# Changes to a minibinder against an integron gene cassette protein

The target is an integron gene cassette protein from Sphingomonadales.

Target sequence: MLKKMIPIVTVSLIAAPVLAQPRYSGGNEPVTLSASETDPCSYGVIVELAPETTISVYPGASEELEAIGELAEATPVWVCETSNDEQMVGIIYATYHGEDCEVSSPVAEDTDYFGPCDSGWVMAQDVELLAG

Starting binder sequence: GLDDFSPAERRAILSAEGVDEPDGEPLLVRAMLDALSDEERDEVEADAERIGDFGASRLVALRFAAQRVLARTPAGKALLQAISALRRRWRRRR

Predicted complex (target, then binder):
């Protein structure tokens, strides 16, 4: 069980030591929504070669990272960010059927996504965009 | 940078061991967990075990599990935003 060990600093605001990121820092942070005139994300679905398999979800834009989850074929996703090498995409996806992920409107400034839906990174080849 | 922390906090950050990430991540995760109720921490522990089964380190698993629970409330989102801003600031420095 964690204890309340920080005397005063935790009271004033959030204690916030710095984090080191692997080479691909995007996944050690929530997927970022980019400011624009249009919706920040594109709708798609998870696709796989083999039935009843899943694809891995990563905490960052690198397949060298250890996975944090998995998604089944046909899972709806919102694609909101692309890695610099275009091998991976940052996605947002519902945690239960019918959840509104709040990504269907433009954002005024670049904003980290913290919910309500889940987010993470997947191989770009595992997503098929549906709306154009 | 580290100048934003008290001497005691800097010593704790610099002496952290058993993680591949820099010195500050265990403190951030502890702060995130401290912001949760006992019930929420139990949920985080269970979810972190599930995430770890995919191969993530325990520290990463706890962070991601805690983020999911914190994101459920405006107060938790505000904490996550502050943490993310600090991560961006420190990452740009180093």
């Amino acid at each position: 069980m964690l204890k309340k060990m920080i005397p005063i600093v935790t009271v004033s605001l959030i204690a916030a030591p710095v984090l080191a990121q692997p080479r691909y820092s995007g996944g050690n942070e929530p997927v970022t929504l980019s400011a624009s005139e249009t919706d920040p994300c594109s709708y798609g679905v998870i696709v796989e070669l083999a039935p009843e398999t899943t694809i891995s979800v990563y905490p960052g834009a690198s397949e060298e990272l250890e996975a944090i989850g998995e998604l089944a074929e046909a899972t709806p996703v919102w694609v909101c960010e692309t890695s610099n090498d275009e091998q991976m995409v940052g996605i947002i996806y519902a945690t239960y059927h019918g959840e509104d992920c709040e990504v269907s409107s433009p954002v005024a400034e670049d904003t980290d996504y913290f919910g309500p839906c889940d987010s993470g990174w997947v191989m770009a080849q595992d997503v098929e965009l549906l709306a154009g | 940078g580290l100048d934003d922390f008290s001497p005691a906090e800097r010593r704790a950050i610099l002496s952290a061991e058993g993680v591949d990430e820099p010195d500050g991540e265990p403190l951030l995760v502890r702060a995130m967990l401290d912001a949760l109720s006992d019930e929420e921490r139990d949920e985080v522990e269970a979810d972190a075990e599930r995430i770890g089964d995919f191969g993530a380190s325990r520290l990463v698993a706890l962070r991601f599990a805690a983020q999911r629970v914190l994101a459920r409330t405006p107060a938790g989102k505000a904490l996550l935003q502050a943490i993310s801003a600090l991560r961006r600031r420190w990452r740009r420095r180093r």

All structures and binding effects described here were predicted by computation, and none was measured.

## 1. Design P22E/G24V

P22E/G24V left predicted affinity about the same, and the starting binder remained the running best. Neither position, one in a loop and the other in helix 2, contacted the target steadily before or after. The pose shifted and binder A56 gained a backbone hydrogen bond with target A67, without evident benefit.

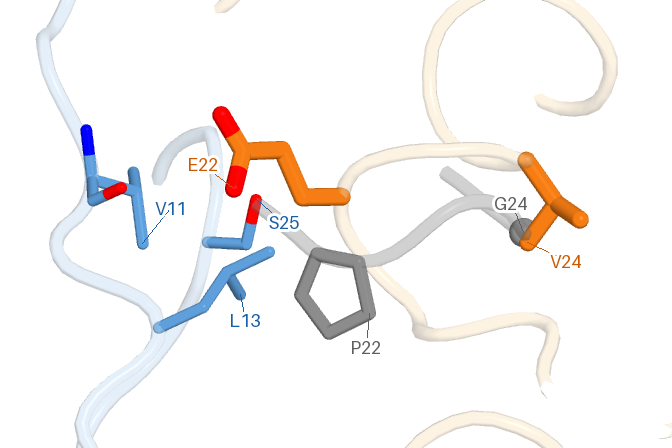
P22E/G24V near target V11, L13 and S25, with the old binder laid onto the new pose (old side chains gray, new ones orange, target residues blue). These views use one predicted model apiece and draw its polar contacts as dashes; a bond that most other predictions lack is treated as absent in the text.

## 2. Design E25D

Predicted affinity was essentially unchanged by E25D, which was not kept. Binder E25 in helix 2 had no stable target contact, so shortening it while keeping its charge probably cost little. The variant's pose was uncertain, however.

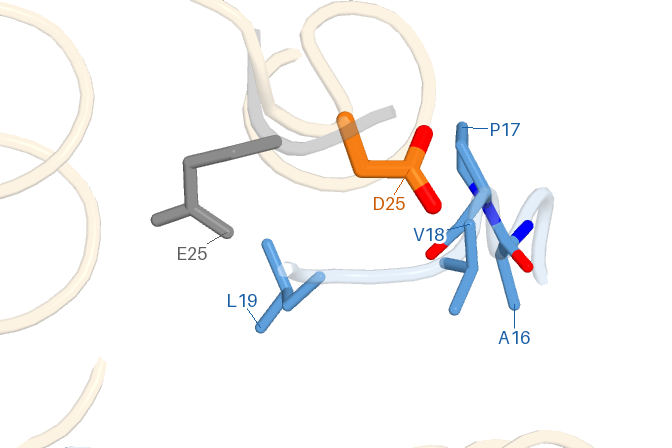
E25D laid onto the earlier pose, with target A16, P17, V18 and L19.

## 3. Design L80V

L80V decreased predicted affinity and was dropped. Binder L80 in helix 5 had packed against target F114, whereas the variant could not be placed reliably. Valine is also hydrophobic, but it is shorter and less suited to a helix, and may have failed to reach the ring.

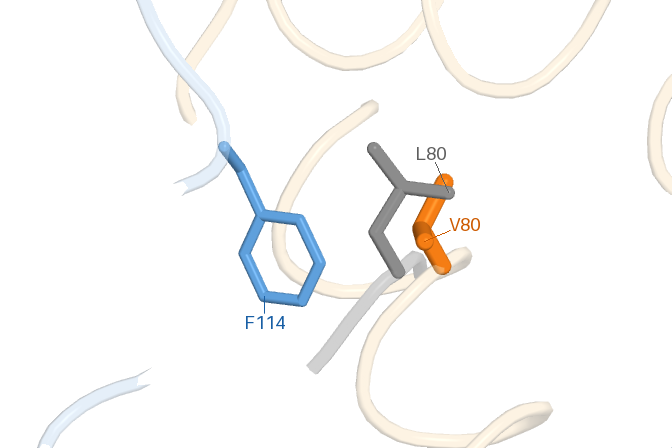
L80V laid onto the earlier pose, with target F114.

## 4. Design R68V

With R68V, predicted affinity was lower, and the change was discarded. Binder R68 in helix 4 had packed against target D118 and formed a salt bridge with it. No dependable pose emerged for the variant, but a short, uncharged valine cannot make that bridge, which probably explains the loss.

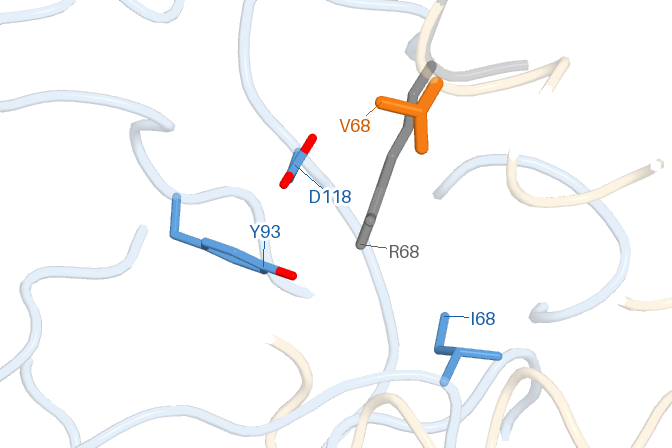
R68V laid onto the earlier pose, with target I68, Y93 and D118.

## 5. Design L80N

Predicted affinity decreased with L80N, so the binder kept its leucine. The modelled complex was uncertain, but a small polar amide would be a poor substitute for leucine against target F114. Together with L80V, this suggested that the position needed both reach and a nonpolar surface.

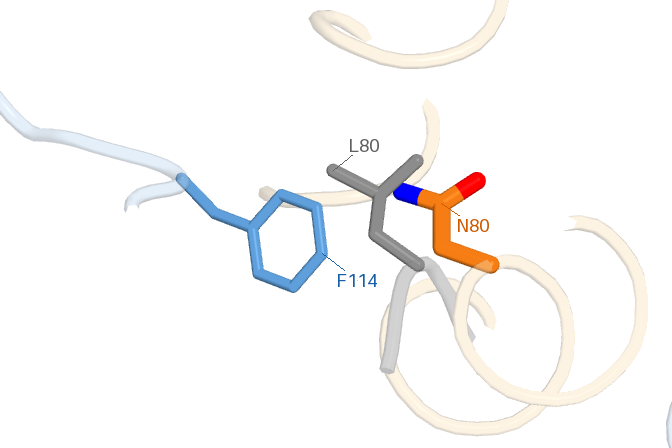
L80N laid onto the earlier pose, with target F114.

## 6. Design A56R

A56R gave lower predicted affinity and was not retained. Binder A56, in the loop between helices 3 and 4, had only grazed target E66, A67 and I68. The variant had no reliable pose. Arginine might have paired with target E66, but its bulk may have been hard to accommodate.

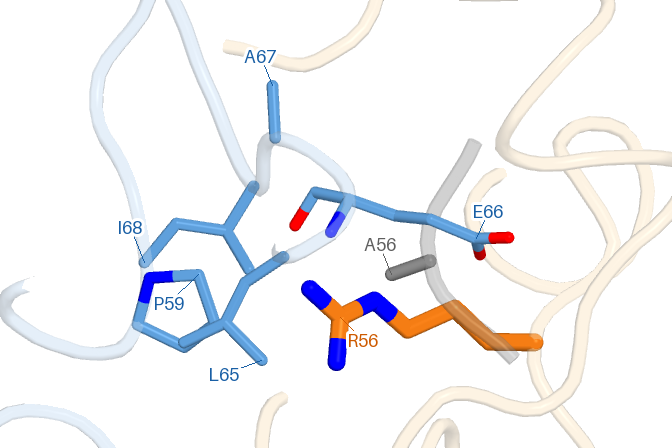
A56R laid onto the earlier pose, with target P59, L65, E66, A67 and I68.

## 7. Design A56E

For A56E, predicted affinity was lower, and the starting binder remained the running best. The position of the bound variant was again unresolved. Glutamate could have been repelled by target E66, but losses with both charges pointed more toward limited room, or a cost of burying charge, at this loop position.

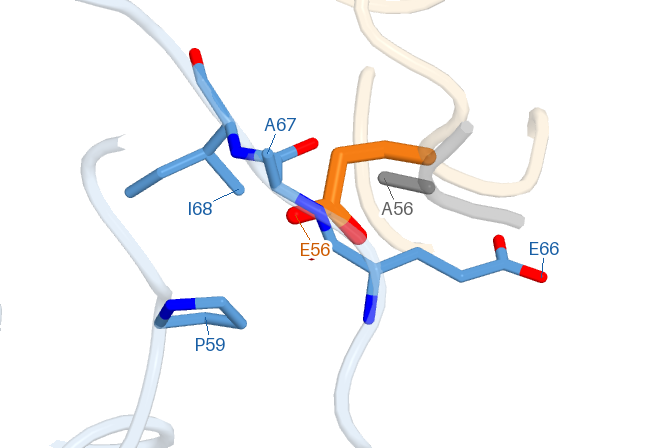
A56E laid onto the earlier pose, with target P59, E66, A67 and I68.

## 8. Design Q81V

Q81V decreased predicted affinity and was set aside. Like its neighbor L80, binder Q81 had rested against target F114, and its replacement left the pose in doubt. Glutamine can lay its extended side chain along an aromatic ring, and valine may have been too short or less favorable for helix 5.

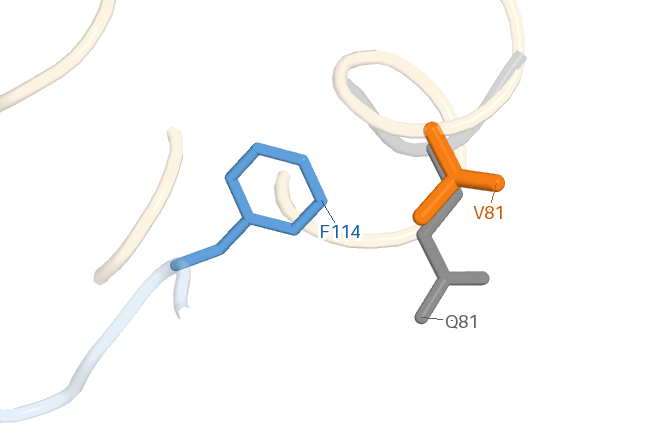
Q81V laid onto the earlier pose, with target F114.

## 9. Design F54L

F54L increased predicted affinity and became the running best. Binder F54 in helix 3 had packed against target A67, I68, G69 and E70. Leucine left A67 but kept the contacts along the I68–E70 strand. The pose shifted, and binder V60 lost its contact with target P59. The smaller hydrophobic side chain may have fitted the strand better, although the contacts alone did not explain the gain.

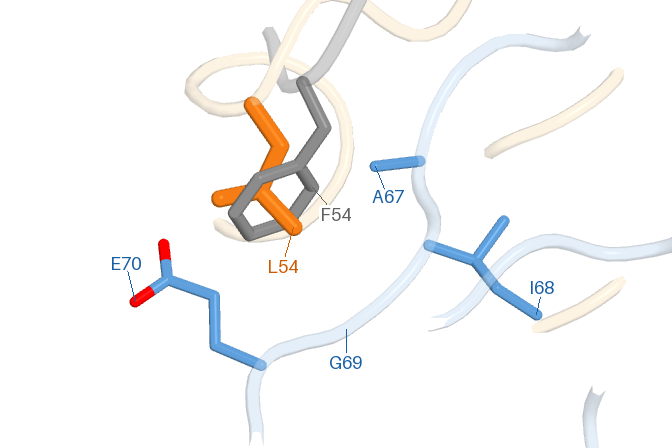
F54L with target A67, I68, G69 and E70.

## 10. Design F64N

Predicted affinity was much lower with F64N, and the F54L design remained the running best. Binder F64 in helix 4 had packed against target P59 and I68, and the variant yielded no trustworthy pose. In this background, a small polar residue apparently could not replace the ring on that nonpolar patch.

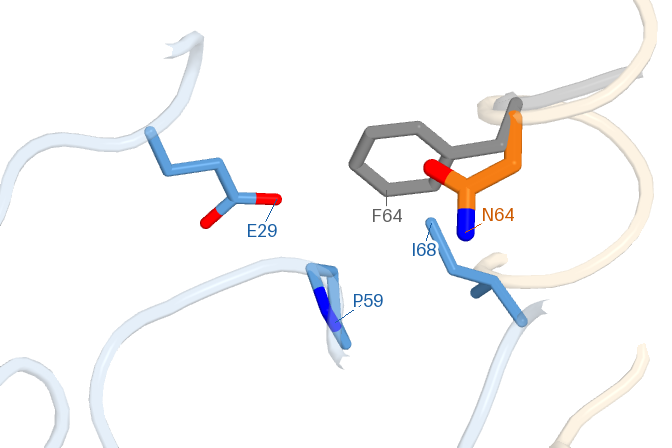
F64N laid onto the earlier pose, with target E29, P59 and I68.

## 11. Design D47E

D47E increased predicted affinity greatly and joined F54L in the running best. Neither residue at this helix 3 position touched the target steadily. The pose shifted, however: binder V60 now packed against target E66, and binder R68 hydrogen-bonded to the backbone of target I68. The effect was therefore probably indirect, perhaps because glutamate suits a helix better than aspartate.

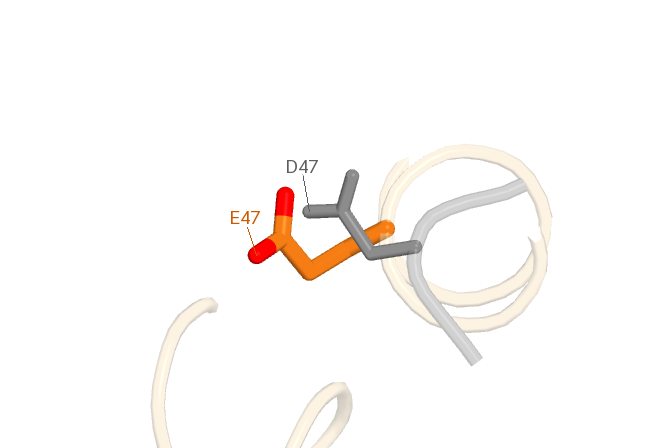
D47E, with no target residue close enough to be drawn.

## 12. Design E21D

With E21D, predicted affinity stayed about level, and the change was not adopted. This binder loop residue exchanged a glancing contact with target S25 for one with target R23. Binder E47 also came near the like-charged target D118. Neither difference appeared to matter much.

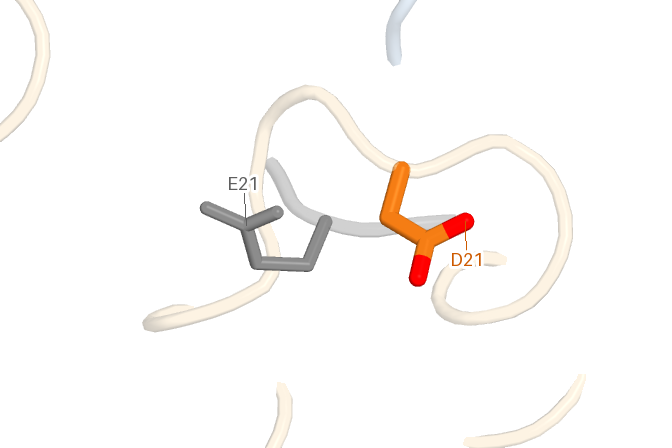
E21D, with no target residue close enough to be drawn.

## 13. Design I51F/R87A

I51F/R87A gave much lower predicted affinity and was discarded. Binder position 51 in helix 3 packed against target I68 before and after, while position 87 in helix 5 had no steady contact in either design. In the shifted pose, binder L54 lost target I68 and E70, and binder R68 lost its hydrogen bond to the target I68 backbone. New contacts from binder E25 and R63 to target G26 did not compensate. The larger ring may have displaced the binder from the strand, but its effect could not be separated from that of R87A.

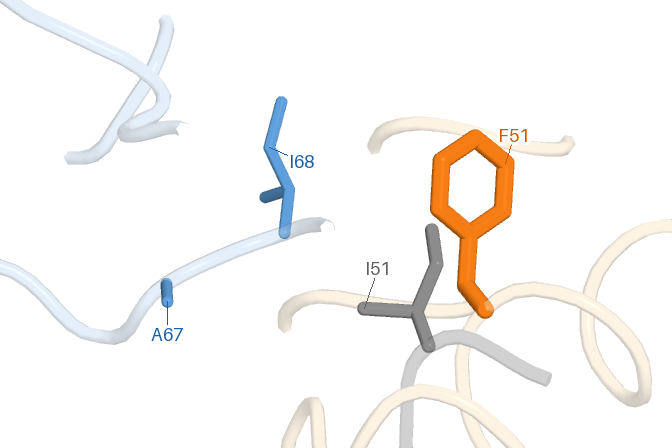
I51F with target A67 and I68.

## 14. Design L54N/V60Q

Predicted affinity decreased sharply with L54N/V60Q, leaving F54L/D47E as the running best. Binder L54 had packed along target I68, G69 and E70, and binder V60 in helix 4 against target E66. The variant could not be positioned with confidence. Polar amides probably replaced this nonpolar packing poorly, although neither change was tested alone.

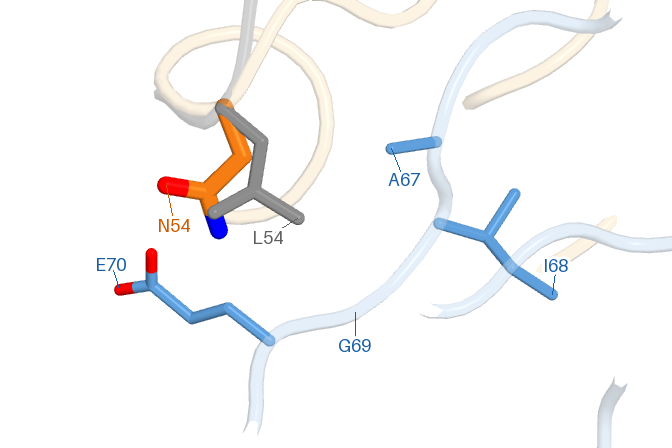
L54N laid onto the earlier pose, with target A67, I68, G69 and E70.

## 15. Design E21A

E21A made little difference to predicted affinity and was not kept. The binder loop lost its faint contact with target S25, binder K77 stopped packing against target G115, and binder E47 approached target D118. Since both aspartate and alanine were tolerated, the side chain at position 21 probably contributed little.

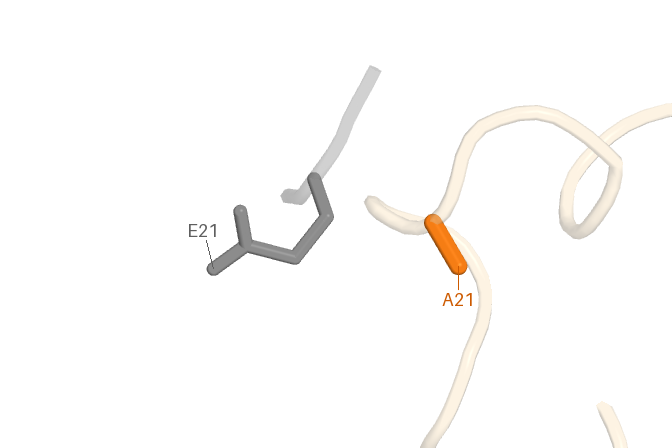
E21A, with no target residue close enough to be drawn.

## 16. Design F64N/A71G

With F64N/A71G, predicted affinity was higher, and both changes entered the running best. Binder F64 had by then packed against target N28, P59 and I68, of which asparagine kept only I68. Further along helix 4, binder A71 had packed against target F114, whereas glycine only brushed F114, G115 and P116.

The pose shifted, with new hydrogen bonds from binder R63 to the target G26 backbone and from binder Q67 to target N28, although binder E47 moved near the like-charged target D118. The smaller residues may have let helix 4 settle against the target G26–N28 loop. F64N had greatly decreased predicted affinity in design 10, but both D47E and A71G had been added since, so the reversal could not be assigned to either.

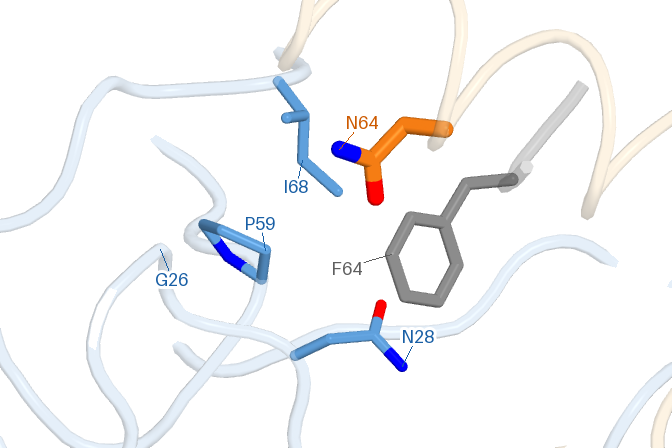
F64N with target G26, N28, P59 and I68.

## Final design and the preferences of the target

The best design overall was design 16, carrying D47E/F54L/F64N/A71G. Its predicted affinity was much higher than that of the starting binder, and its interface was modelled with confidence.

Final binder sequence: GLDDFSPAERRAILSAEGVDEPDGEPLLVRAMLDALSDEERDEVEAEAERIGDLGASRLVALRNAAQRVLGRTPAGKALLQAISALRRRWRRRR

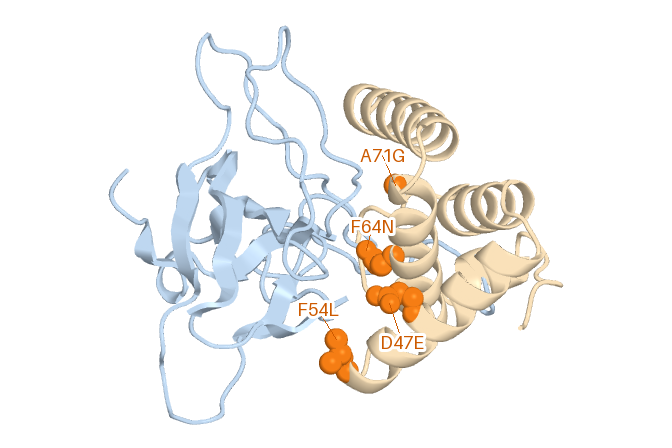
The final complex, with the target pale blue, the binder pale orange and side chains that differ from the start shown as orange spheres.

The predictions favored medium-sized aliphatic side chains against the target I68–E70 strand, supplied by binder I51 and L54, with V60 against target E66. At target F114, they favored the reach of binder L80 and Q81 over shorter replacements. Binder R68 appeared to need its length and positive charge, pairing with target D118 while bonding to the target I68 backbone.

Other polar contacts completed the modelled interface, though none was tested alone. Binder K77 and R88 formed salt bridges with target E102 and D112, respectively. Hydrogen bonds linked binder S57 to target E66, binder S84 to target D112, and binder R63 and Q67 to the target G26–N28 loop. Glutamate was preferred to aspartate at binder position 47, apparently indirectly, while the changes at 21, 22, 24 and 25 mattered little.

The predictions argued against shortening binder residues 68, 80 or 81, against large charged residues at 56, and against the combinations I51F/R87A and L54N/V60Q. They favored asparagine at binder position 64 only in the design that also carried E47 and G71.